Biochemist: The target is tubulin-specific chaperone A from Monodopsidaceae, possibly just one domain of it: MGSLTDQNTAGTDELLRQLKIKVGVARRLIKEAASYEKEAAAQEQKIAGMRTEGRDSYDIKKQEEVLQESYMMIPDSKSRLQAALEHLAAFLTQSRDVKEVQESDVYAEANELATQLVTADSSG

The starting binder is an antibody Fv: VH: EVKLLESGGGLVQPGGSQKLSCAASGFTVNNAYMSWVRQAPGKGLEWIGEIKKYSSTTNYTPSLKDKFIISRDNAKNTLYLQMSKVRSEDTALYYCARRTQRALEYWGQGTTLTVSS VL: DIVMTQAAFSNPVTLGTSASISCRSSKSLLESDGVASLYWYLQKPGQSPQLLIYQGLVRASGVPDRFSSSGSGTDFTLRISRVEAEDVGVYYCAQLLEKPFTFGGGTKLEIK

Backbone model:
Amino acid sequence: MGSLTDQNTAGTDELLRQLKIKVGVARRLIKEAASYEKEAAAQEQKIAGMRTEGRDSYDIKKQEEVLQESYMMIPDSKSRLQAALEHLAAFLTQSRDVKEVQESDVYAEANELATQLVTADSSG
Amino acid sequence: EVKLLESGGGLVQPGGSQKLSCAASGFTVNNAYMSWVRQAPGKGLEWIGEIKKYSSTTNYTPSLKDKFIISRDNAKNTLYLQMSKVRSEDTALYYCARRTQRALEYWGQGTTLTVSS
Amino acid sequence: DIVMTQAAFSNPVTLGTSASISCRSSKSLLESDGVASLYWYLQKPGQSPQLLIYQGLVRASGVPDRFSSSGSGTDFTLRISRVEAEDVGVYYCAQLLEKPFTFGGGTKLEIK
């Protein structure tokens, strides 16, 4: 056990570093996608309130333009997340026989994140 | 697509004033944190300040606070940098940048201000 | 003000090999959620700065996967595997944790 770890310490450290990076990237993209969805929902509520108050139609239209900007970010953020999760899943497959990766603290989180993969066209 | 185009640079005498413009397209400038960043010849990047979205509230690098005023004209979708009492060390390439949730993410090409005695 | 420190030059690199660029902040850049407010930019000759990495870890759109960043709260490294000719330029780290936002002095990447 220790001998194999010693022989590949530099290579194993690089694999662990890459795993941590891929997990960090995925975690940030999940937060980013959620943030854009929250922003859009808040803007929808703001616009609905403006309509109820009878605010000027030009002002409402400007807020609708802002809402469309938020809507455009949601698919982009989800697409980037999907790509990151695919890279993570491929890495986990390629490194599945590396004991130091399997035993790392980050491995459990990596597998949990990989379960968030969305099969293309399955929602169709 | 997001685009930023700076203009209004050129030659200015020390002690003079200048107003730089940044025309924005692809987004609503009022719904953005907008920054100015400058780069003196052969030097690095220096953040000048920003204007907060939906507000006239600004923040500046402290040493530049009394010299520069950032504003915007939402009808023209344009950001401004008003400069006063310019000195030779204000010679630089001036960028506008949009700060998103991600970063200072979108940058223009810059406009050059040259302060010459 | 948070001071961002970079060496002005990297060691010249051979095309196809790896380069590392270091950045140190005078204060921890970790936010309450553990994410660093640390950013990397590349300024190619004659061009405006281009965002490479945001929030310490995330590659910007269109940035190749040979760019990666790692670090602690004060010590950060941009790694460029398989360096290509178009990677030539000045690399800046930046912090957006506190105003005034500040940049490192830039590190010039040179090809042998």

How does it sit on the target?

Structural biologist: The predictions cannot place it with any confidence. Every structure and binding effect here, however believable, is computed rather than measured. Numbering is sequential along each chain, with H: for heavy, L: for light and no prefix for the target. Each round is compared with the parent, the best design so far.

Biochemist: What happens with L:V35L in CDR-L1 and L:S61G in CDR-L2?

Structural biologist: Neither original residue has a known partner, since the parent is unplaced. The pair ranks worse. A larger hydrophobic side chain and a more flexible backbone leave the pose unresolved.

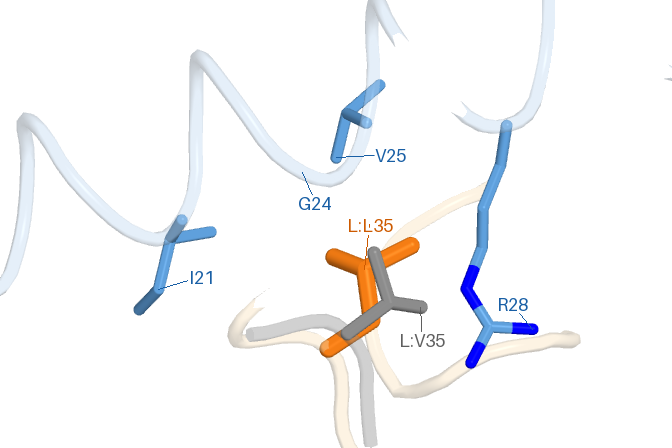
L:V35L near I21, G24, V25 and R28, with the old binder overlaid on the new pose, the old side chain gray, the new one orange and target residues blue. Dashes in these pictures mark polar contacts in a single prediction; the text follows the consensus of the predictions, so the two can differ.

Biochemist: And H:T28L in CDR-H1, H:R102K in CDR-H3 and L:V35R?

Structural biologist: Again there are no starting contacts to go on. Predicted affinity decreases, and without a settled pose I cannot say which substitution matters.

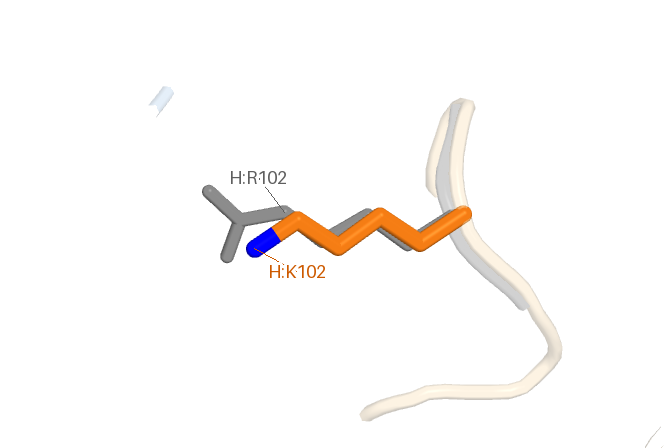
H:R102K, with no target residue near enough to draw.

Biochemist: What about H:T28K with L:V58Y in CDR-L2?

Structural biologist: Two small residues with no assigned partners give way to a positive charge and an aromatic ring. This is expected to hurt, and the Fv still finds no definite site.

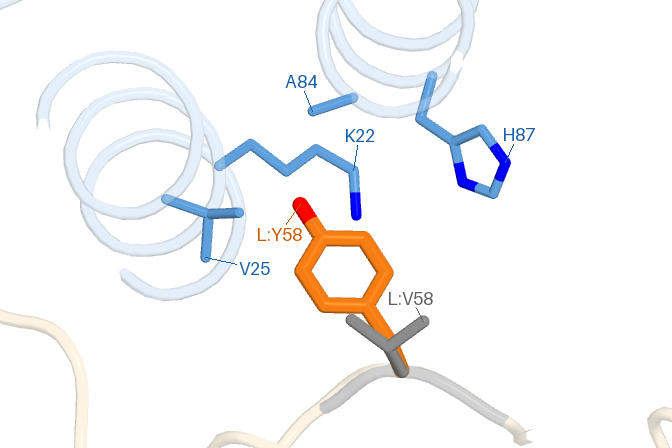
L:V58Y with K22, V25, A84 and H87.

Biochemist: Suppose CDR-H3 takes H:Q101N and H:R102I, along with L:V35L.

Structural biologist: That shortens an amide, removes a charge and enlarges the valine, all with unknown contacts. The variant is predicted to bind more weakly, and its placement is too uncertain to show why.

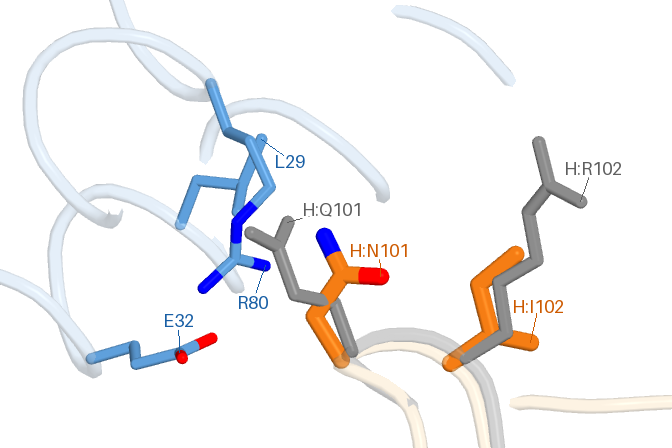
H:Q101N and H:R102I with L29, E32 and R80.

Biochemist: How about L:V35T, L:Q55M and L:V58H?

Structural biologist: Both valines become more polar and the CDR-L2 glutamine becomes hydrophobic, with no reliable contacts beforehand. The set ranks worse and remains unplaced.

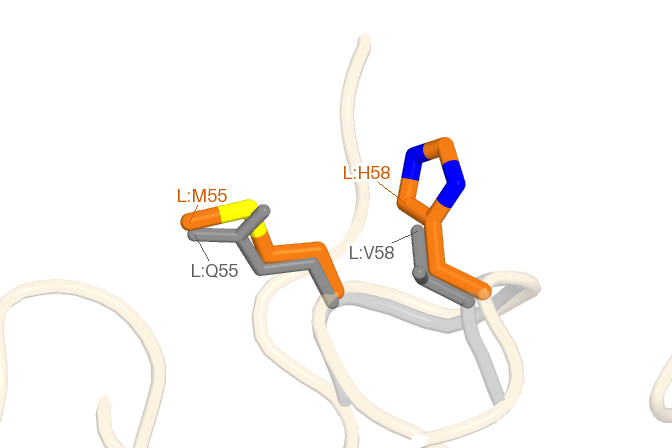
L:V58H and L:Q55M, with no target residue within drawing range.

Biochemist: And H:F27K in CDR-H1 with L:Y54R in the framework?

Structural biologist: Two aromatics without established target partners become positively charged. This is predicted to destabilize the complex, and no dependable pose emerges. Such rings often support antibody loops, so losing them may matter, but that is conjecture.

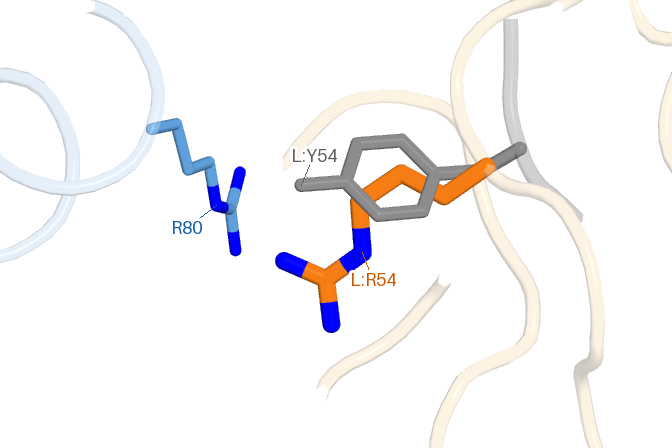
L:Y54R with R80.

Biochemist: What does H:G26F do alone?

Structural biologist: This CDR-H1 glycine has no identifiable contact. The ranking is about the same, so the start remains the parent. The ring finds no consistent partner on the target, which may explain the indifference.

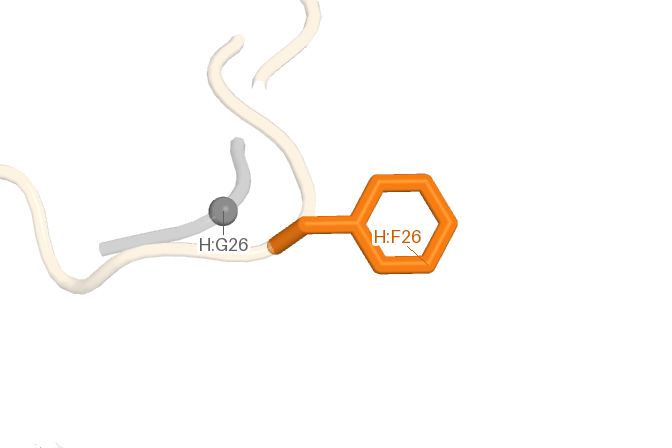
H:G26F, with no target residue close enough to show.

Biochemist: And L:L57V in CDR-L2?

Structural biologist: The leucine has no defined partner either. Predicted affinity increases greatly, and this becomes the parent. The Fv now has a definite pose against the target's helices, yet the valine only grazes V25, too little to explain the gain. Perhaps the shorter, branched side chain lets the surrounding loops settle against the surface.

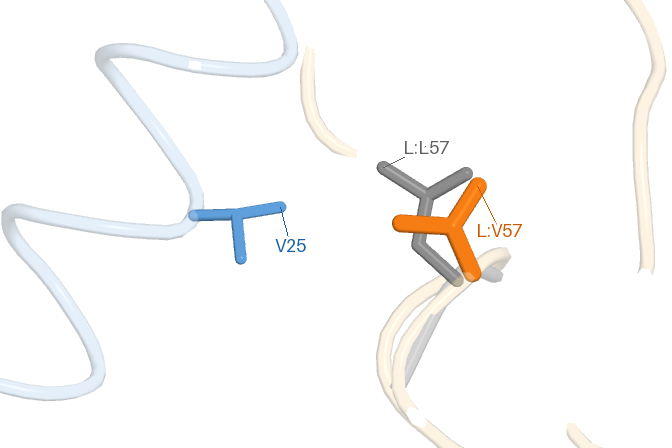
L:L57V with V25, the old binder overlaid on the new pose.

Biochemist: With that kept, what about L:G34Y in CDR-L1?

Structural biologist: The glycine lightly brushes K20 and I21. The variant ranks far worse, and the pose becomes uncertain again. The ring may crowd the helix in this arrangement, or the loop may miss glycine's flexibility.

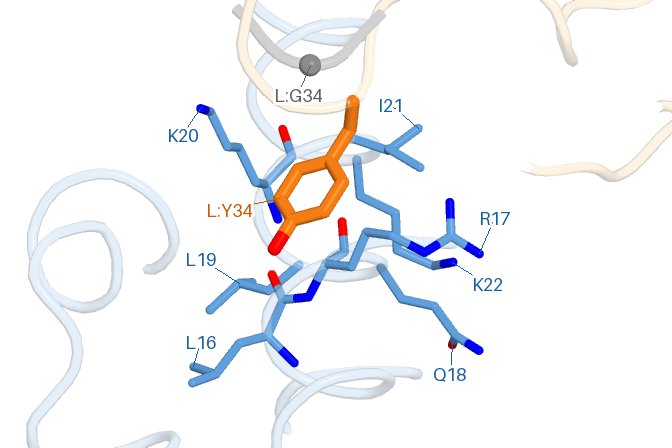
L:G34Y, overlaid on the parent's pose, beside the stretch from L16 to K22.

Biochemist: What if L:G34Y comes with L:V35L and L:S61G?

Structural biologist: Besides the glycine's light contacts, L:V35 rests against G24, V25 and R28, and L:S61 hydrogen-bonds to D76 and R80. Predicted affinity is essentially unchanged, so the parent stays. The tyrosine now lies against K20, V23, V106 and E109, hydrogen-bonding to E109. The leucine covers I21, G24 and V25, while L:G61 only skims R80. Elsewhere, L:Y54 gains a hydrogen bond to E32 and L:V57 meets I21. The companions apparently let the ring fit, with the gains perhaps offset by the serine's lost bonds.

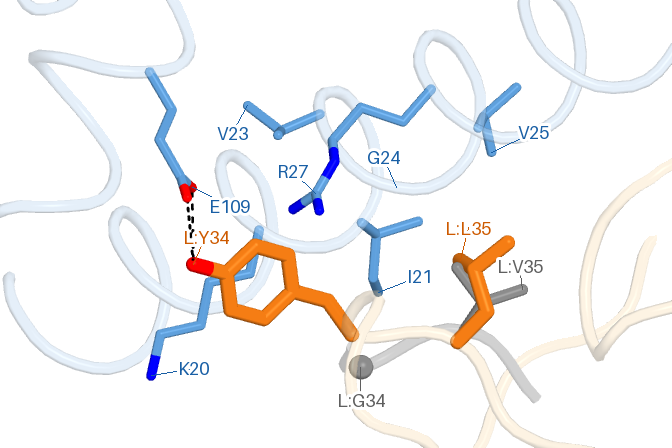
L:V35L and L:G34Y with K20, I21, V23, G24, V25, R27 and E109.

Biochemist: And H:G26F paired with L:V35L?

Structural biologist: H:G26 has faint contacts with E65, V66 and E69, and L:V35 sits on G24, V25 and R28. The pair is predicted to bind much more weakly. The phenylalanine leans on E65, the leucine trades R28 for I21, and L:Y54 again bonds to E32. These reasonable-looking contacts do not account for the drop.

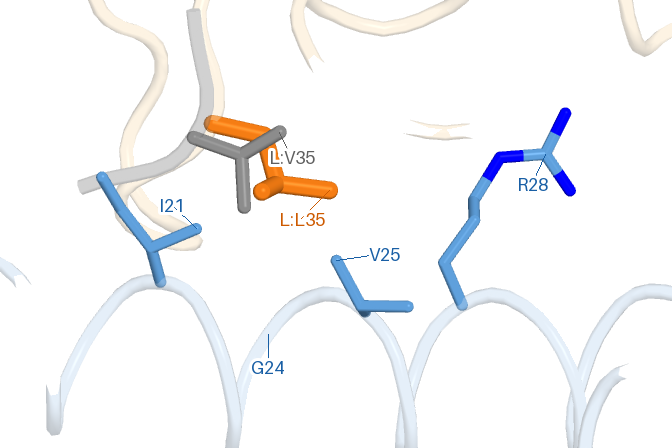
L:V35L with I21, G24, V25 and R28.

Biochemist: What about H:R102M, L:S32R and L:S61T?

Structural biologist: H:R102 lies against E32, forms salt bridges with E32 and D76, and hydrogen-bonds to S77. L:S32 in CDR-L1 has a backbone hydrogen bond with K20, and L:S61 bonds to D76 and R80. The substitutions are expected to hurt badly, and the Fv loses its defined position. Methionine cannot replace the salt bridges, and an arginine near K20 could be repelled, though neither effect is isolated.

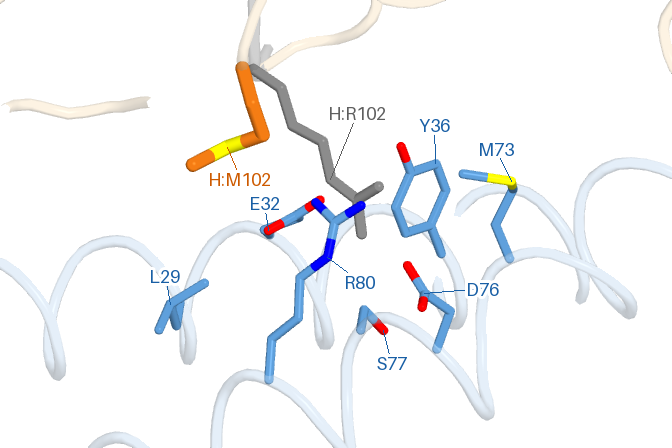
H:R102M with L29, E32, Y36, M73, D76, S77 and R80.

Biochemist: How does the combination of H:G26F, L:G34Y and L:S61G fare?

Structural biologist: H:G26 sits loosely by E65, V66 and E69, L:G34 loosely by K20 and I21, and the serine holds its two hydrogen-bond partners. The trio is predicted to stabilize the complex and becomes the parent. The phenylalanine rests on E65, the tyrosine presses against K20 and I21, and L:G61 keeps only slight contact with D76 and R80. L:V58 picks up L29, while H:R102 loses its bond to S77.

Both variants that tolerate the tyrosine also carry L:S61G. Releasing the serine's bonds may let the Fv shift to make room, although another substitution comes along each time.

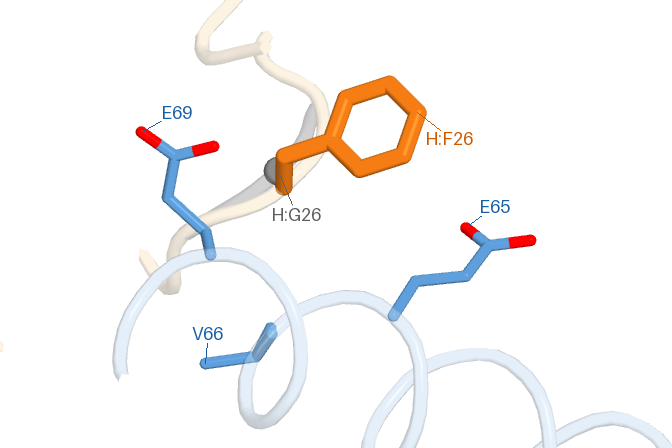
H:G26F with E65, V66 and E69.

Biochemist: Keeping those three, what do L:V35L and L:V58M do?

Structural biologist: L:V35 contacts G24, V25 and R28, and L:V58 contacts V25 and L29. Predicted affinity increases, making this the parent. The leucine lies over I21, G24 and V25, and the methionine spans V25, R28 and L29. L:Y34 exchanges I21 for V23 and V106. Meanwhile H:Q101 loses Y36, L:Y54 loses L29, and H:R102 comes near the like-charged R80.

The longer side chains plausibly cover this hydrophobic helix face better. I cannot divide the credit, and L:V35L also appears in variants that rank worse, so any benefit seems to depend on context.

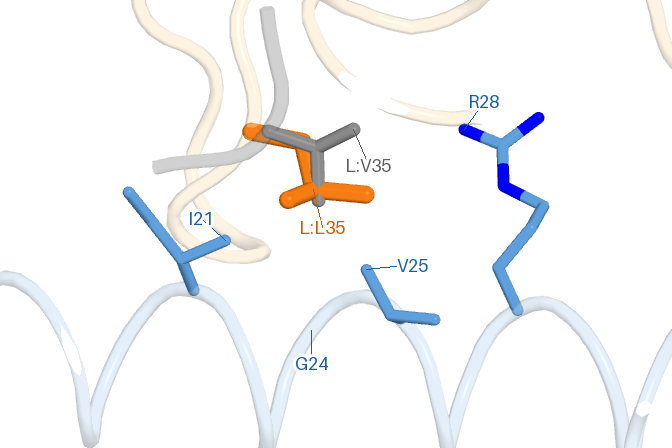
L:V35L against I21, G24, V25 and R28.

Biochemist: And the reversal H:F26G together with H:Q101R?

Structural biologist: The phenylalanine rests on E65, while H:Q101 contacts E32 and makes a backbone hydrogen bond with R28. This ranks worse, so the parent stands. The glycine holds no lasting contact, and the arginine lies against S35 without forming a salt bridge to the nearby glutamates. Losing the ring's contact, the glutamine's contacts or both could be responsible.

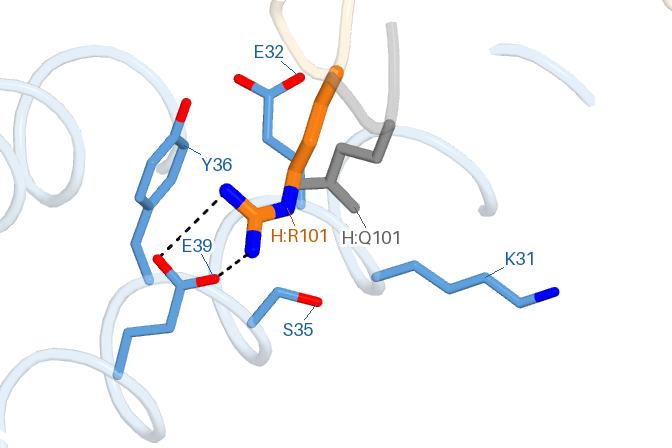
H:Q101R with K31, E32, S35, Y36 and E39.

Biochemist: Which design is best overall?

Structural biologist: The one carrying H:G26F, L:G34Y, L:V35L, L:L57V, L:V58M and L:S61G. It ranks far better than the start and has a confidently predicted interface: VH: EVKLLESGGGLVQPGGSQKLSCAASFFTVNNAYMSWVRQAPGKGLEWIGEIKKYSSTTNYTPSLKDKFIISRDNAKNTLYLQMSKVRSEDTALYYCARRTQRALEYWGQGTTLTVSS VL: DIVMTQAAFSNPVTLGTSASISCRSSKSLLESDYLASLYWYLQKPGQSPQLLIYQGVMRAGGVPDRFSSSGSGTDFTLRISRVEAEDVGVYYCAQLLEKPFTFGGGTKLEIK

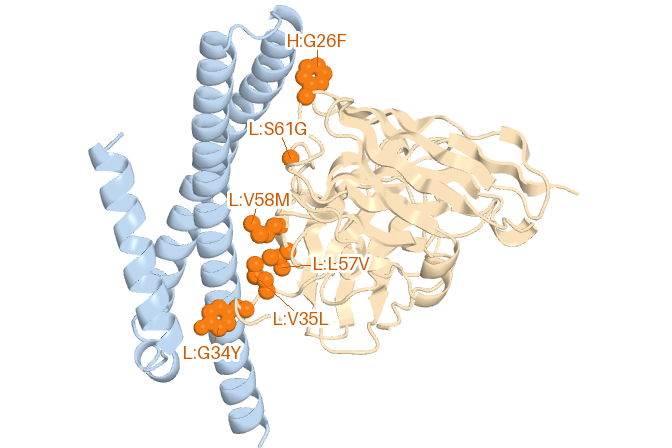
The final complex, with the target pale blue, the binder pale orange and side chains that differ from the start as orange spheres.

Biochemist: So what does this target want from a binder?

Structural biologist: The predictions favor hydrophobic side chains over the helix face of I21, G24, V25 and L29: a compact L:V57, the only substitution that ranks better on its own, flanked by the longer L:L35 and L:M58. At the edge they favor L:Y34, covering K20, V23 and V106 and hydrogen-bonding to E109, but only in designs that also have L:G61.

The charged residues next to that patch get complementary partners. R28 takes a salt bridge from L:D33 and hydrogen bonds with L:Q55 and, through backbone, H:Q101. E32 takes a salt bridge from H:R102 and a hydrogen bond from L:Y54. Farther out, L:R59 makes a backbone hydrogen bond with R80, H:E1 and H:V2 meet E69, and H:F26 rests on E65.

The predictions discourage adding the L:34 ring alone, or combining H:F26 and L:L35 without the other substitutions. Every variant replacing H:Q101 or H:R102 ranks worse, as does every one adding lysine or arginine, though always amid other substitutions and often without a reliable pose. What they favor is a closely fitted hydrophobic center with its polar partners preserved, and larger side chains judged in combination.